Student: A tyrosine on a helix stands out at this site on an Xre family DNA-binding transcriptional regulator from Acetobacteroides.

The target sequence is: MLKLNLHRILTLRGIENPYSHLRSKGYQRHKITNLMQGKNATVNLEELEYLCEAYGCTPNDLLEWTPSKKNENNESHPLQPLRRSKMPVSIYKIIETLPPDRLEELERYILEKDGK

The starting nanobody is: EVQLVESGGGLVQAGESLRLSCAASGSIIKNAAVGWYRQPPGKQREGVAAIYIDDRIRYAESVKGRFAISKANAKNTVYLQMNSLRPEDTAVYYCKVAYKFKTYWGQGTQVTVSS

The two are predicted to dock like this:
């Protein structure tokens, strides 16, 4: 099933409590629940465009695919690129737990990509 | 309901600076994504700079290092500092504010850079 998942992008960007973040920005509680859990049966394209503009991302960053049981092992499914991990992890938490030699490797990788 | 008033445009020579301001009605800038767009003569509107709701800033490649976007939440105002202006920066500049699933545009302010 394809769903809107704002929680994932906020978590990846190091926002520790995405719900509290959205409340602090003045969003209503029912709206936050819908954006975070993907309970809406439809997606409003104007709202999708707004979220992309507000958070500087693309629709692909906001969408997540969870395969049905029939498609669980279908590695050729066209939505495979939108299959996410079950637990998004903050990049800051990952960095805090990496050994120093892995941090140096990551730093070199990032600097080489940003230099281009 | 929300009104945006741009100011600070004008005619300048290449190499000079301008500062654009965008004053919003209501106390919304603190909780909004804000940005500047421009429309050069005979061309489509293009993004120049943005501050997203999570406070990350992005610039168009053509203005990096020359332009700086900022916001003053207490004054409910967005700024664009434009340094080292070039003739190709000539455009109508628009303020954009995205707040609570609504997008607001200013009327635009003309910036003309002569060589």
């Amino acid at each position: 099933m394809l769903k809107l998942n704002l929680h994932r992008i906020l978590t990846l960007r190091g926002i520790e409590n995405p719900y509290s973040h959205l409340r602090s920005k003045g969003y209503q509680r029912h709206k936050i629940t819908n954006l975070m859990q993907g309970k809406n049966a439809t997606v409003n394209l104007e709202e999708l465009e707004y979220l992309c503009e507000a958070y500087g991302c693309t629709p692909n960053d906001l969408l997540e695919w969870t395969p049905s049981k029939k498609n669980e092992n279908n590695e050729s499914h066209p939505l495979q690129p939108l299959r996410r991990s079950k637990m998004p992890v903050s990049i800051y938490k990952i960095i805090e737990t990496l050994p120093p030699d892995r941090l140096e490797e990551l730093e070199r990788y990032i600097l080489e990509k940003d230099g281009k | 309901e929300v009104q945006l008033v741009e100011s600070g445009g004008g005619l300048v020579q290449a190499g000079e600076s301008l500062r654009l301001s965008c004053a919003a009605s209501g106390s919304i800038i603190k909780n909004a994504a804000v940005g500047w767009y421009r429309q050069p003569p005979g061309k489509q509107r293009e993004g120049v700079a943005a501050i997203y709701i999570d406070d990350r800033i992005r610039y168009a490649e053509s203005v990096k290092g020359r332009f700086a976007i900022s916001k003053a939440n207490a004054k409910n105002t967005v700024y664009l500092q434009m340094n080292s202006l070039r003739p190709e920066d000539t455009a109508v500049y628009y303020c954009k504010v995205a707040y609570k699933f609504k997008t607001y545009w200013g009327q635009g302010t003309q910036v003309t850079v002569s060589s």

How should I read the trials?

Tutor: Every structure and binding effect here is predicted, not measured. Numbering runs sequentially along each chain, without an antibody scheme. Substitutions are always in the binder.

Student: I53 in CDR2 lies against target K25, A54 and Y55. F101 in CDR3 touches target Y27, K31, L35, E47, Y50 and L51. What do I53V and F101V do together?

Tutor: Predicted binding is greatly reduced, and the binder cannot be placed reliably. Both side chains shrink, probably sacrificing hydrophobic contact, but their effects cannot be separated.

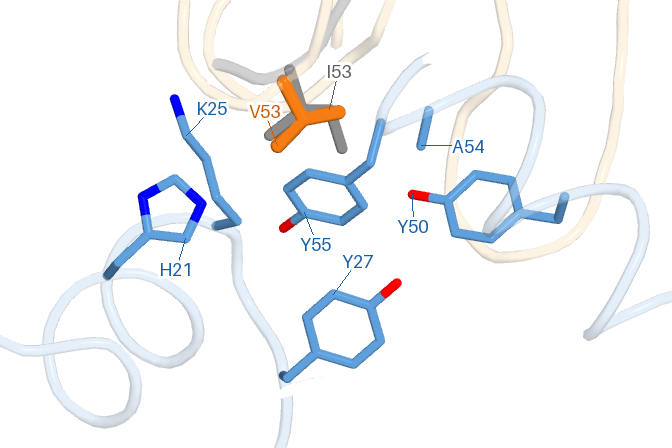
I53V near target K25, A54 and Y55, with the old side chain gray, the new one orange and target residues blue. The close-ups each come from a single predicted structure, whose polar contacts are dashed; the description keeps to bonds found in a majority of the models.

Student: What about Y52D with R56P? In CDR2, Y52 covers target A54, Y55 and G56, while R56 touches target R13 and hydrogen-bonds to target Y55's backbone.

Tutor: They sharply reduce predicted binding, leaving no dependable arrangement. Aspartate may be costly to bury, and proline may distort the loop.

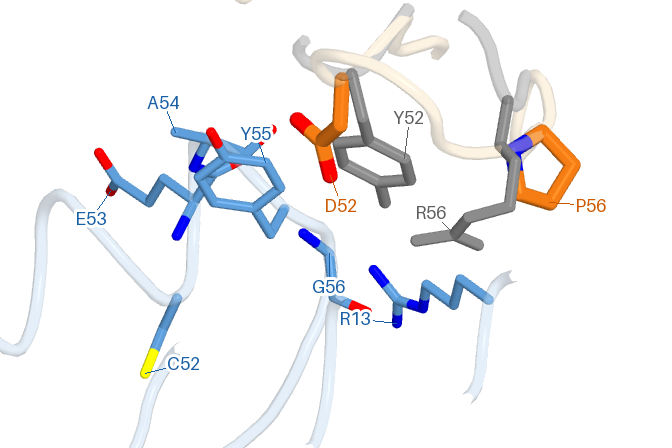
Y52D and R56P, laid onto the earlier pose, near target R13, A54, Y55 and G56.

Student: And F101A alone, replacing the ring that meets target Y27 and Y50?

Tutor: Predicted binding is greatly reduced. The new contacts are uncertain, but a methyl group presumably cannot fill the ring's space.

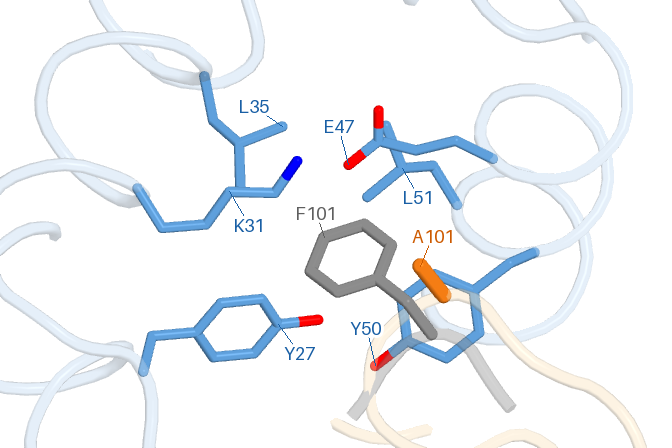
F101A among target Y27, L35, Y50 and L51.

Student: N31 in CDR1 rests against target K25. How does N31E fare?

Tutor: Predicted binding is reduced. Glutamate could in principle pair with lysine, but no trustworthy placement emerges to explain the result.

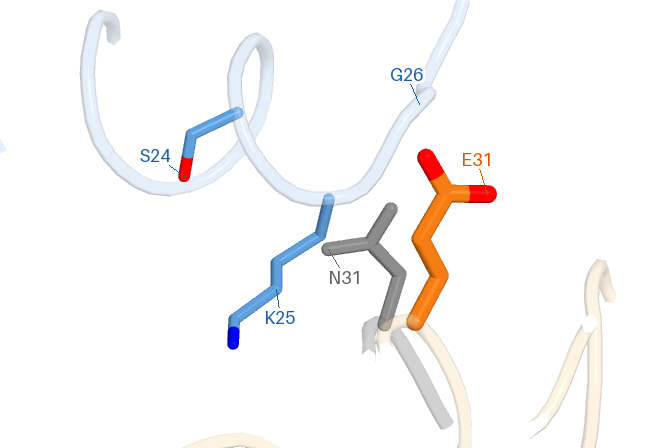
N31E beside target S24, K25 and G26.

Student: What does F101P do where the ring contacts target Y27 and Y50?

Tutor: It reduces predicted binding and leaves the binder's position unclear. Proline, like alanine, probably lacks the reach to cover those tyrosines.

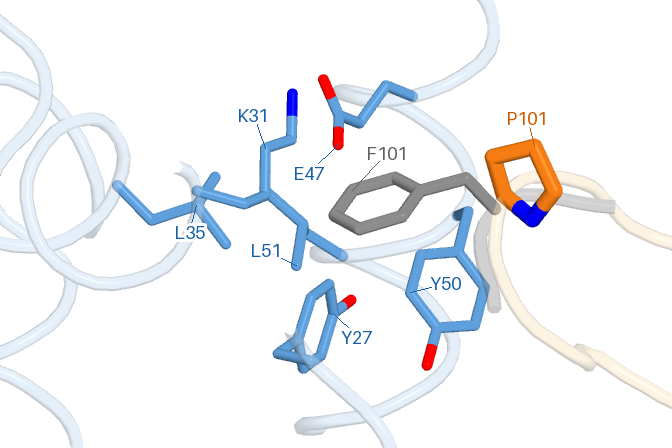
F101P near target Y27, E47 and Y50.

Student: I53 touches target K25, A54 and Y55, with a backbone hydrogen bond to that alanine. What happens with I53F?

Tutor: Predicted binding is improved, making this the best design so far. F53 keeps those contacts and reaches target Y50, so the larger ring likely fills the space better. Binder N31 gains target S24, while binder F101 adds a backbone hydrogen bond to target Y50 and loses target L51.

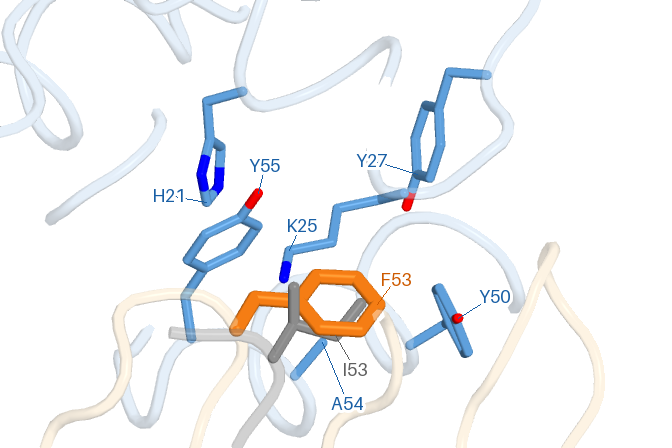
I53F among target K25, Y50, A54 and Y55.

Student: Carrying F53 forward, what about Y52R with F101L? Y52 covers target A54 through G56, and F101 meets target Y27, E47 and Y50.

Tutor: Predicted binding is reduced, with no reliable geometry. Losing either aromatic ring could be responsible.

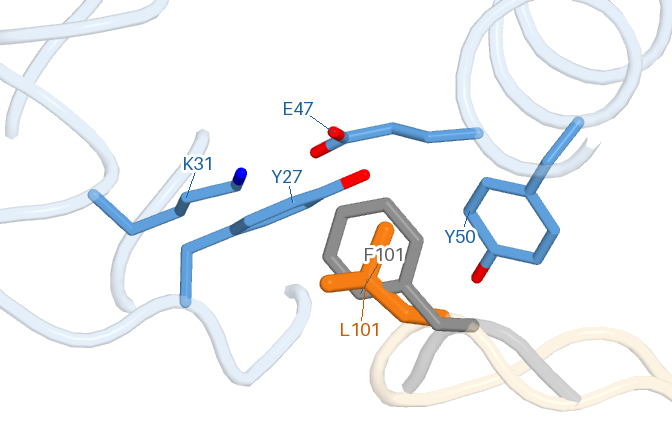
F101L near target Y27, E47 and Y50.

Student: Binder R56 now just sits near target R13, another positive charge. What does R56Y do?

Tutor: Predicted binding is essentially unchanged, so arginine stays. Y56 makes no lasting contact, and binder F101 trades target E47 for G26. Binder R58 hydrogen-bonds to target G56's backbone but approaches target R13, perhaps replacing one repulsion with another.

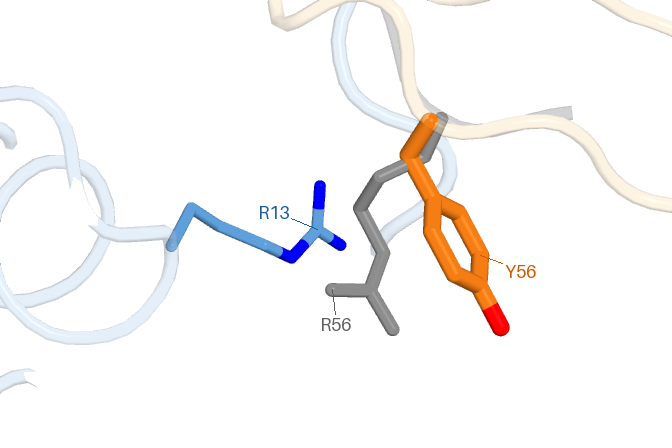
R56Y beside target R13.

Student: And Y52R by itself, over target A54, Y55 and G56?

Tutor: It greatly reduces predicted binding, with no convincing placement. This patch probably prefers a ring to a flexible, charged chain. Why the loss is milder alongside F101L is unexplained.

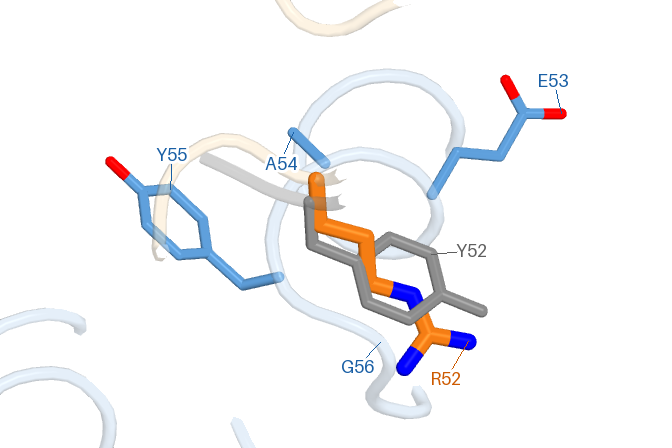
Y52R near target A54, Y55 and G56.

Student: Binder N31 now touches target S24. What follows from N31Y?

Tutor: Predicted binding is reduced. Tyrosine spreads across target S24, K25 and G26, and binder K100 gains target Y27. However, binder F53 loses target K25, and binder K71 comes near that like charge. Those costs may outweigh the added contact.

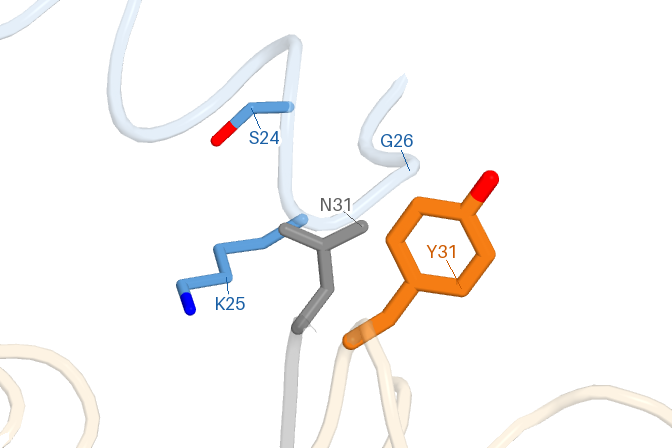
N31Y beside target S24, K25 and G26.

Student: R56E reverses the charge near target R13. How does that trial go?

Tutor: Predicted binding is reduced, even though E56 forms a salt bridge with R13. Binder R58 again approaches that target arginine, but it does so with R56Y too, so the contacts do not explain the loss.

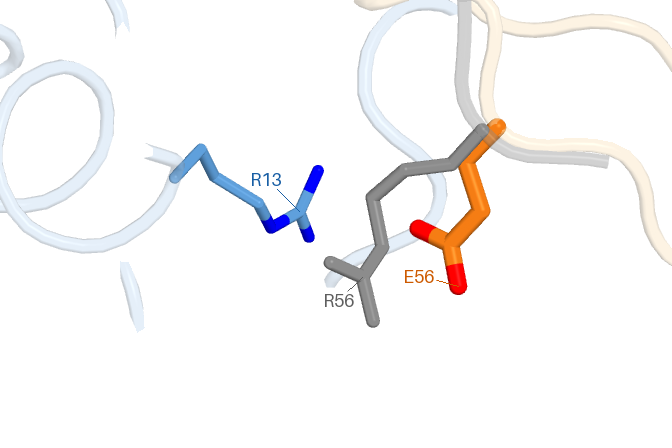
R56E beside target R13.

Student: What about Y52H with K100F? Y52 lies over target A54 through G56. K100 in CDR3 touches target G26, and its backbone hydrogen-bonds to target Y50.

Tutor: Together they greatly reduce predicted binding, and the arrangement is uncertain. The smaller, more polar histidine may fit poorly, or phenylalanine may crowd CDR3.

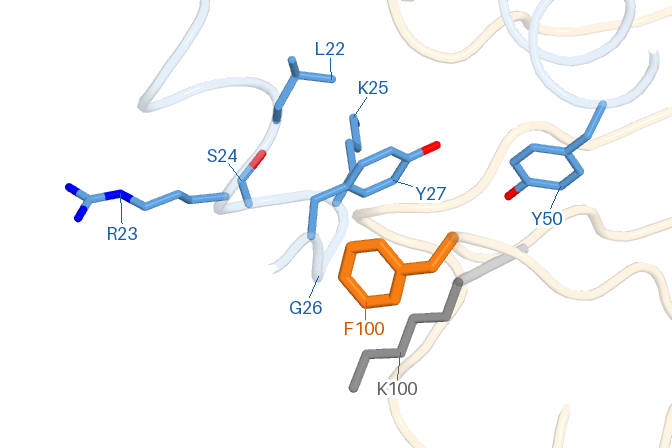
K100F, laid onto the earlier pose, near target G26, Y27 and Y50.

Student: And Y52F with T103Y? Y52 covers that same stretch, while T103 in CDR3 only grazes target Y50.

Tutor: Predicted binding is improved, and both join the best design so far. F52 keeps its contacts without the hydroxyl. Y103 lies against target Y50 and E53, hydrogen-bonding to the glutamate. Binder R58 gains a hydrogen bond to target G56's backbone, while binder F101 loses target E47. The added ring plausibly helps, but neither substitution is isolated.

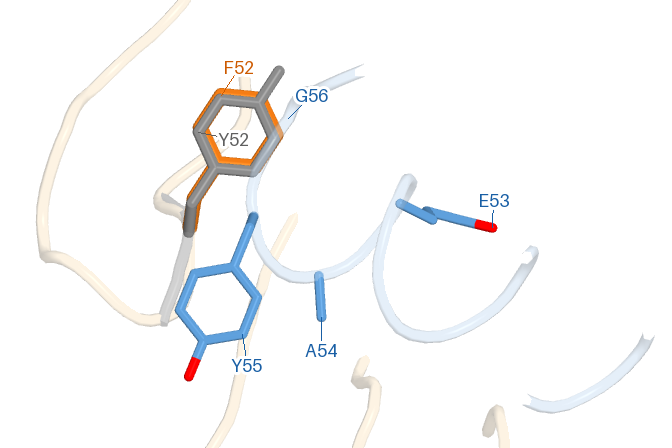
Y52F near target A54, Y55 and G56.

Student: K96 in CDR3 forms a salt bridge with target E53. What does K96S do?

Tutor: It reduces predicted binding. Serine has no persistent partner, and the lost charge pair likely outweighs new contacts elsewhere in CDR3.

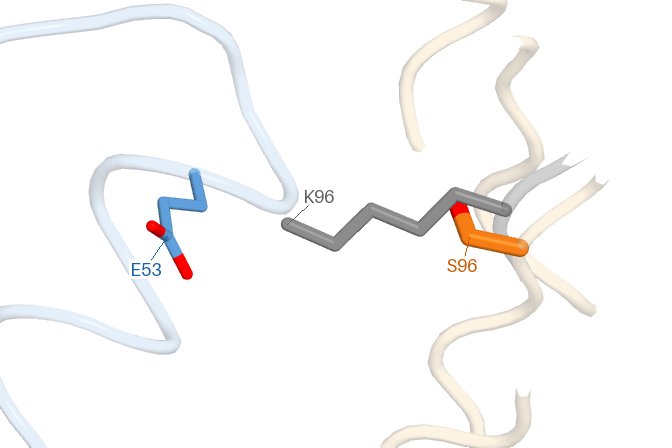
K96S beside target E53.

Student: Binder R56 now touches target R13 and hydrogen-bonds to the target backbone at Y55 and G56. What about R56I?

Tutor: Predicted binding is reduced. Isoleucine still touches target R13, which binder R58 approaches, but cannot make those hydrogen bonds. Their loss may matter here, since the tolerated R56Y comes from a design already lacking them.

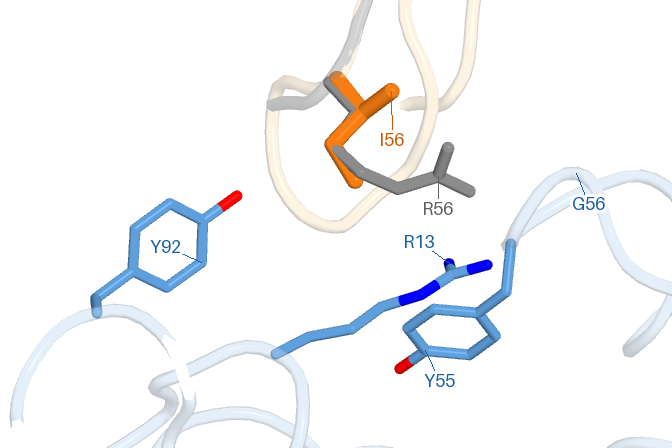
R56I near target R13, Y55 and G56.

Student: How do N31D and F53L fare together? N31 meets target S24, and F53 meets target K25, Y50, A54 and Y55.

Tutor: They leave predicted binding about unchanged, and neither is kept. D31 touches target K25, while L53 loses target Y50. The backbones of binder Y99 and K100 gain hydrogen bonds to that tyrosine, so gains and losses may cancel.

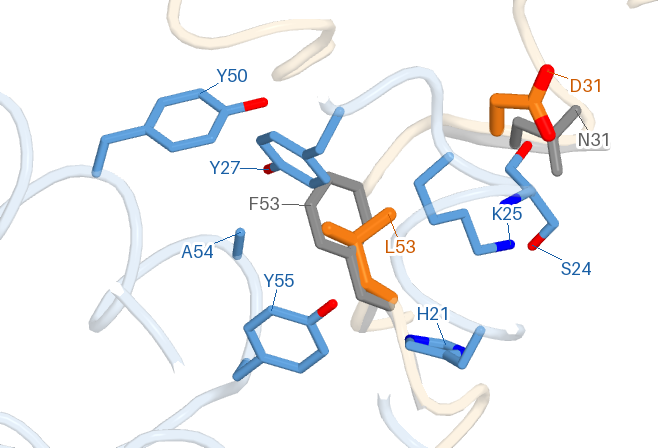
F53L and N31D near target S24, K25, Y50 and A54.

Student: In the best design so far, K100 only brushes target Y50. What happens with K100V?

Tutor: Predicted binding is reduced. Valine touches target G26 and its backbone hydrogen-bonds to target Y50, so the contacts offer no clear reason.

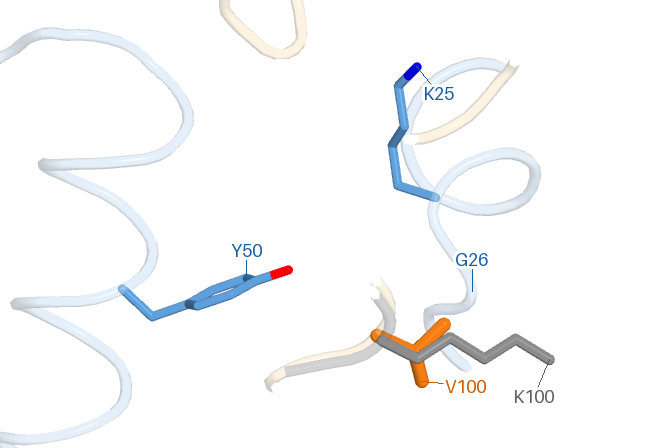
K100V near target K25, G26 and Y50.

Student: A98 in CDR3 sits against target Y50. What does A98L do?

Tutor: It improves predicted binding and is carried forward. Leucine reaches target E53 and A54 as well as Y50. It probably fills a gap along the helix, outweighing binder Y103's lost hydrogen bond to target E53.

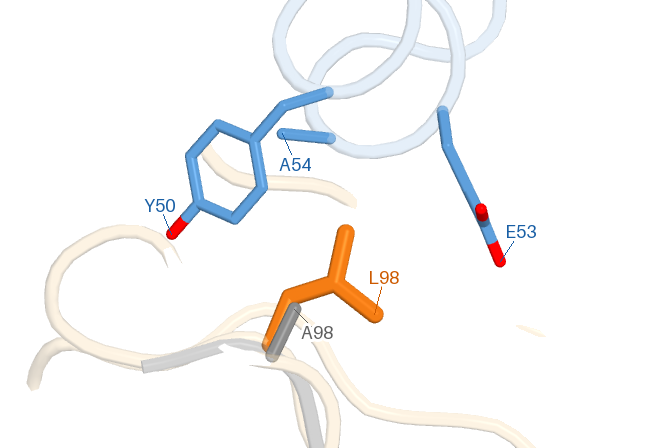
A98L beside target Y50, E53 and A54.

Student: And F53L with L98A? F53 contacts target K25, Y50, A54 and Y55, while L98 spans target Y50, E53 and A54.

Tutor: Predicted binding is reduced. L53 loses target Y50, and A98 retains only that tyrosine, although binder Y103 regains its hydrogen bond. Thinner coverage of the helix is the likely cause, but this trial cannot apportion the loss.

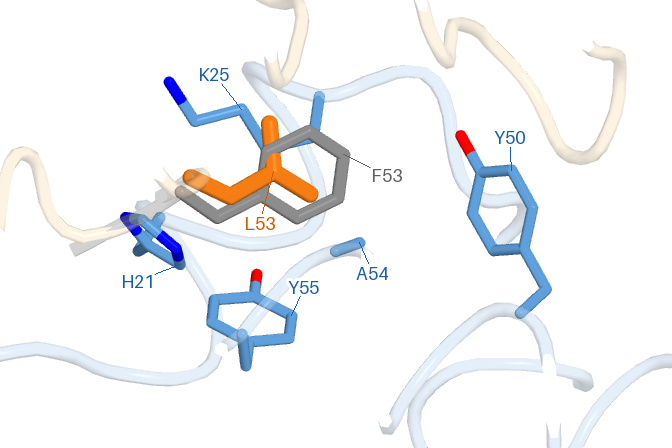
F53L near target K25, Y50, A54 and Y55.

Student: Which design is best overall?

Tutor: The one carrying Y52F, I53F, A98L and T103Y. Its predicted binding is greatly improved over the start, with moderate confidence in the modelled interface.

Its sequence is: EVQLVESGGGLVQAGESLRLSCAASGSIIKNAAVGWYRQPPGKQREGVAAIFFDDRIRYAESVKGRFAISKANAKNTVYLQMNSLRPEDTAVYYCKVLYKFKYYWGQGTQVTVSS

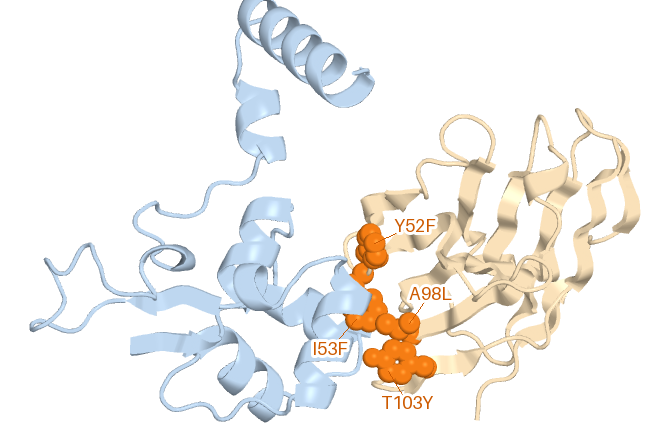
The final complex, with the target pale blue, the binder pale orange and side chains that differ from the start as orange spheres.

Student: What does this target want from a binder?

Tutor: The predictions favor broad hydrophobic coverage around target Y50, A54 and Y55. On the binder, that means phenylalanine or tyrosine at 52, phenylalanine at 53, leucine at 98 and phenylalanine at 101, which also reaches target Y27. Binder Y103 fits this pattern, though its support comes only alongside Y52F.

Around that patch, they favor keeping binder K96 paired with target E53, and binder R56 near the target backbone. Binder D54 forms a salt bridge with target R13, but no trial tests it.

They disfavor shrinking the central side chains, putting charge at binder position 52, or placing glutamate or tyrosine at 31, glutamate or isoleucine at 56, or valine at 100. An extra contact or salt bridge at the edge does not by itself ensure better predicted binding.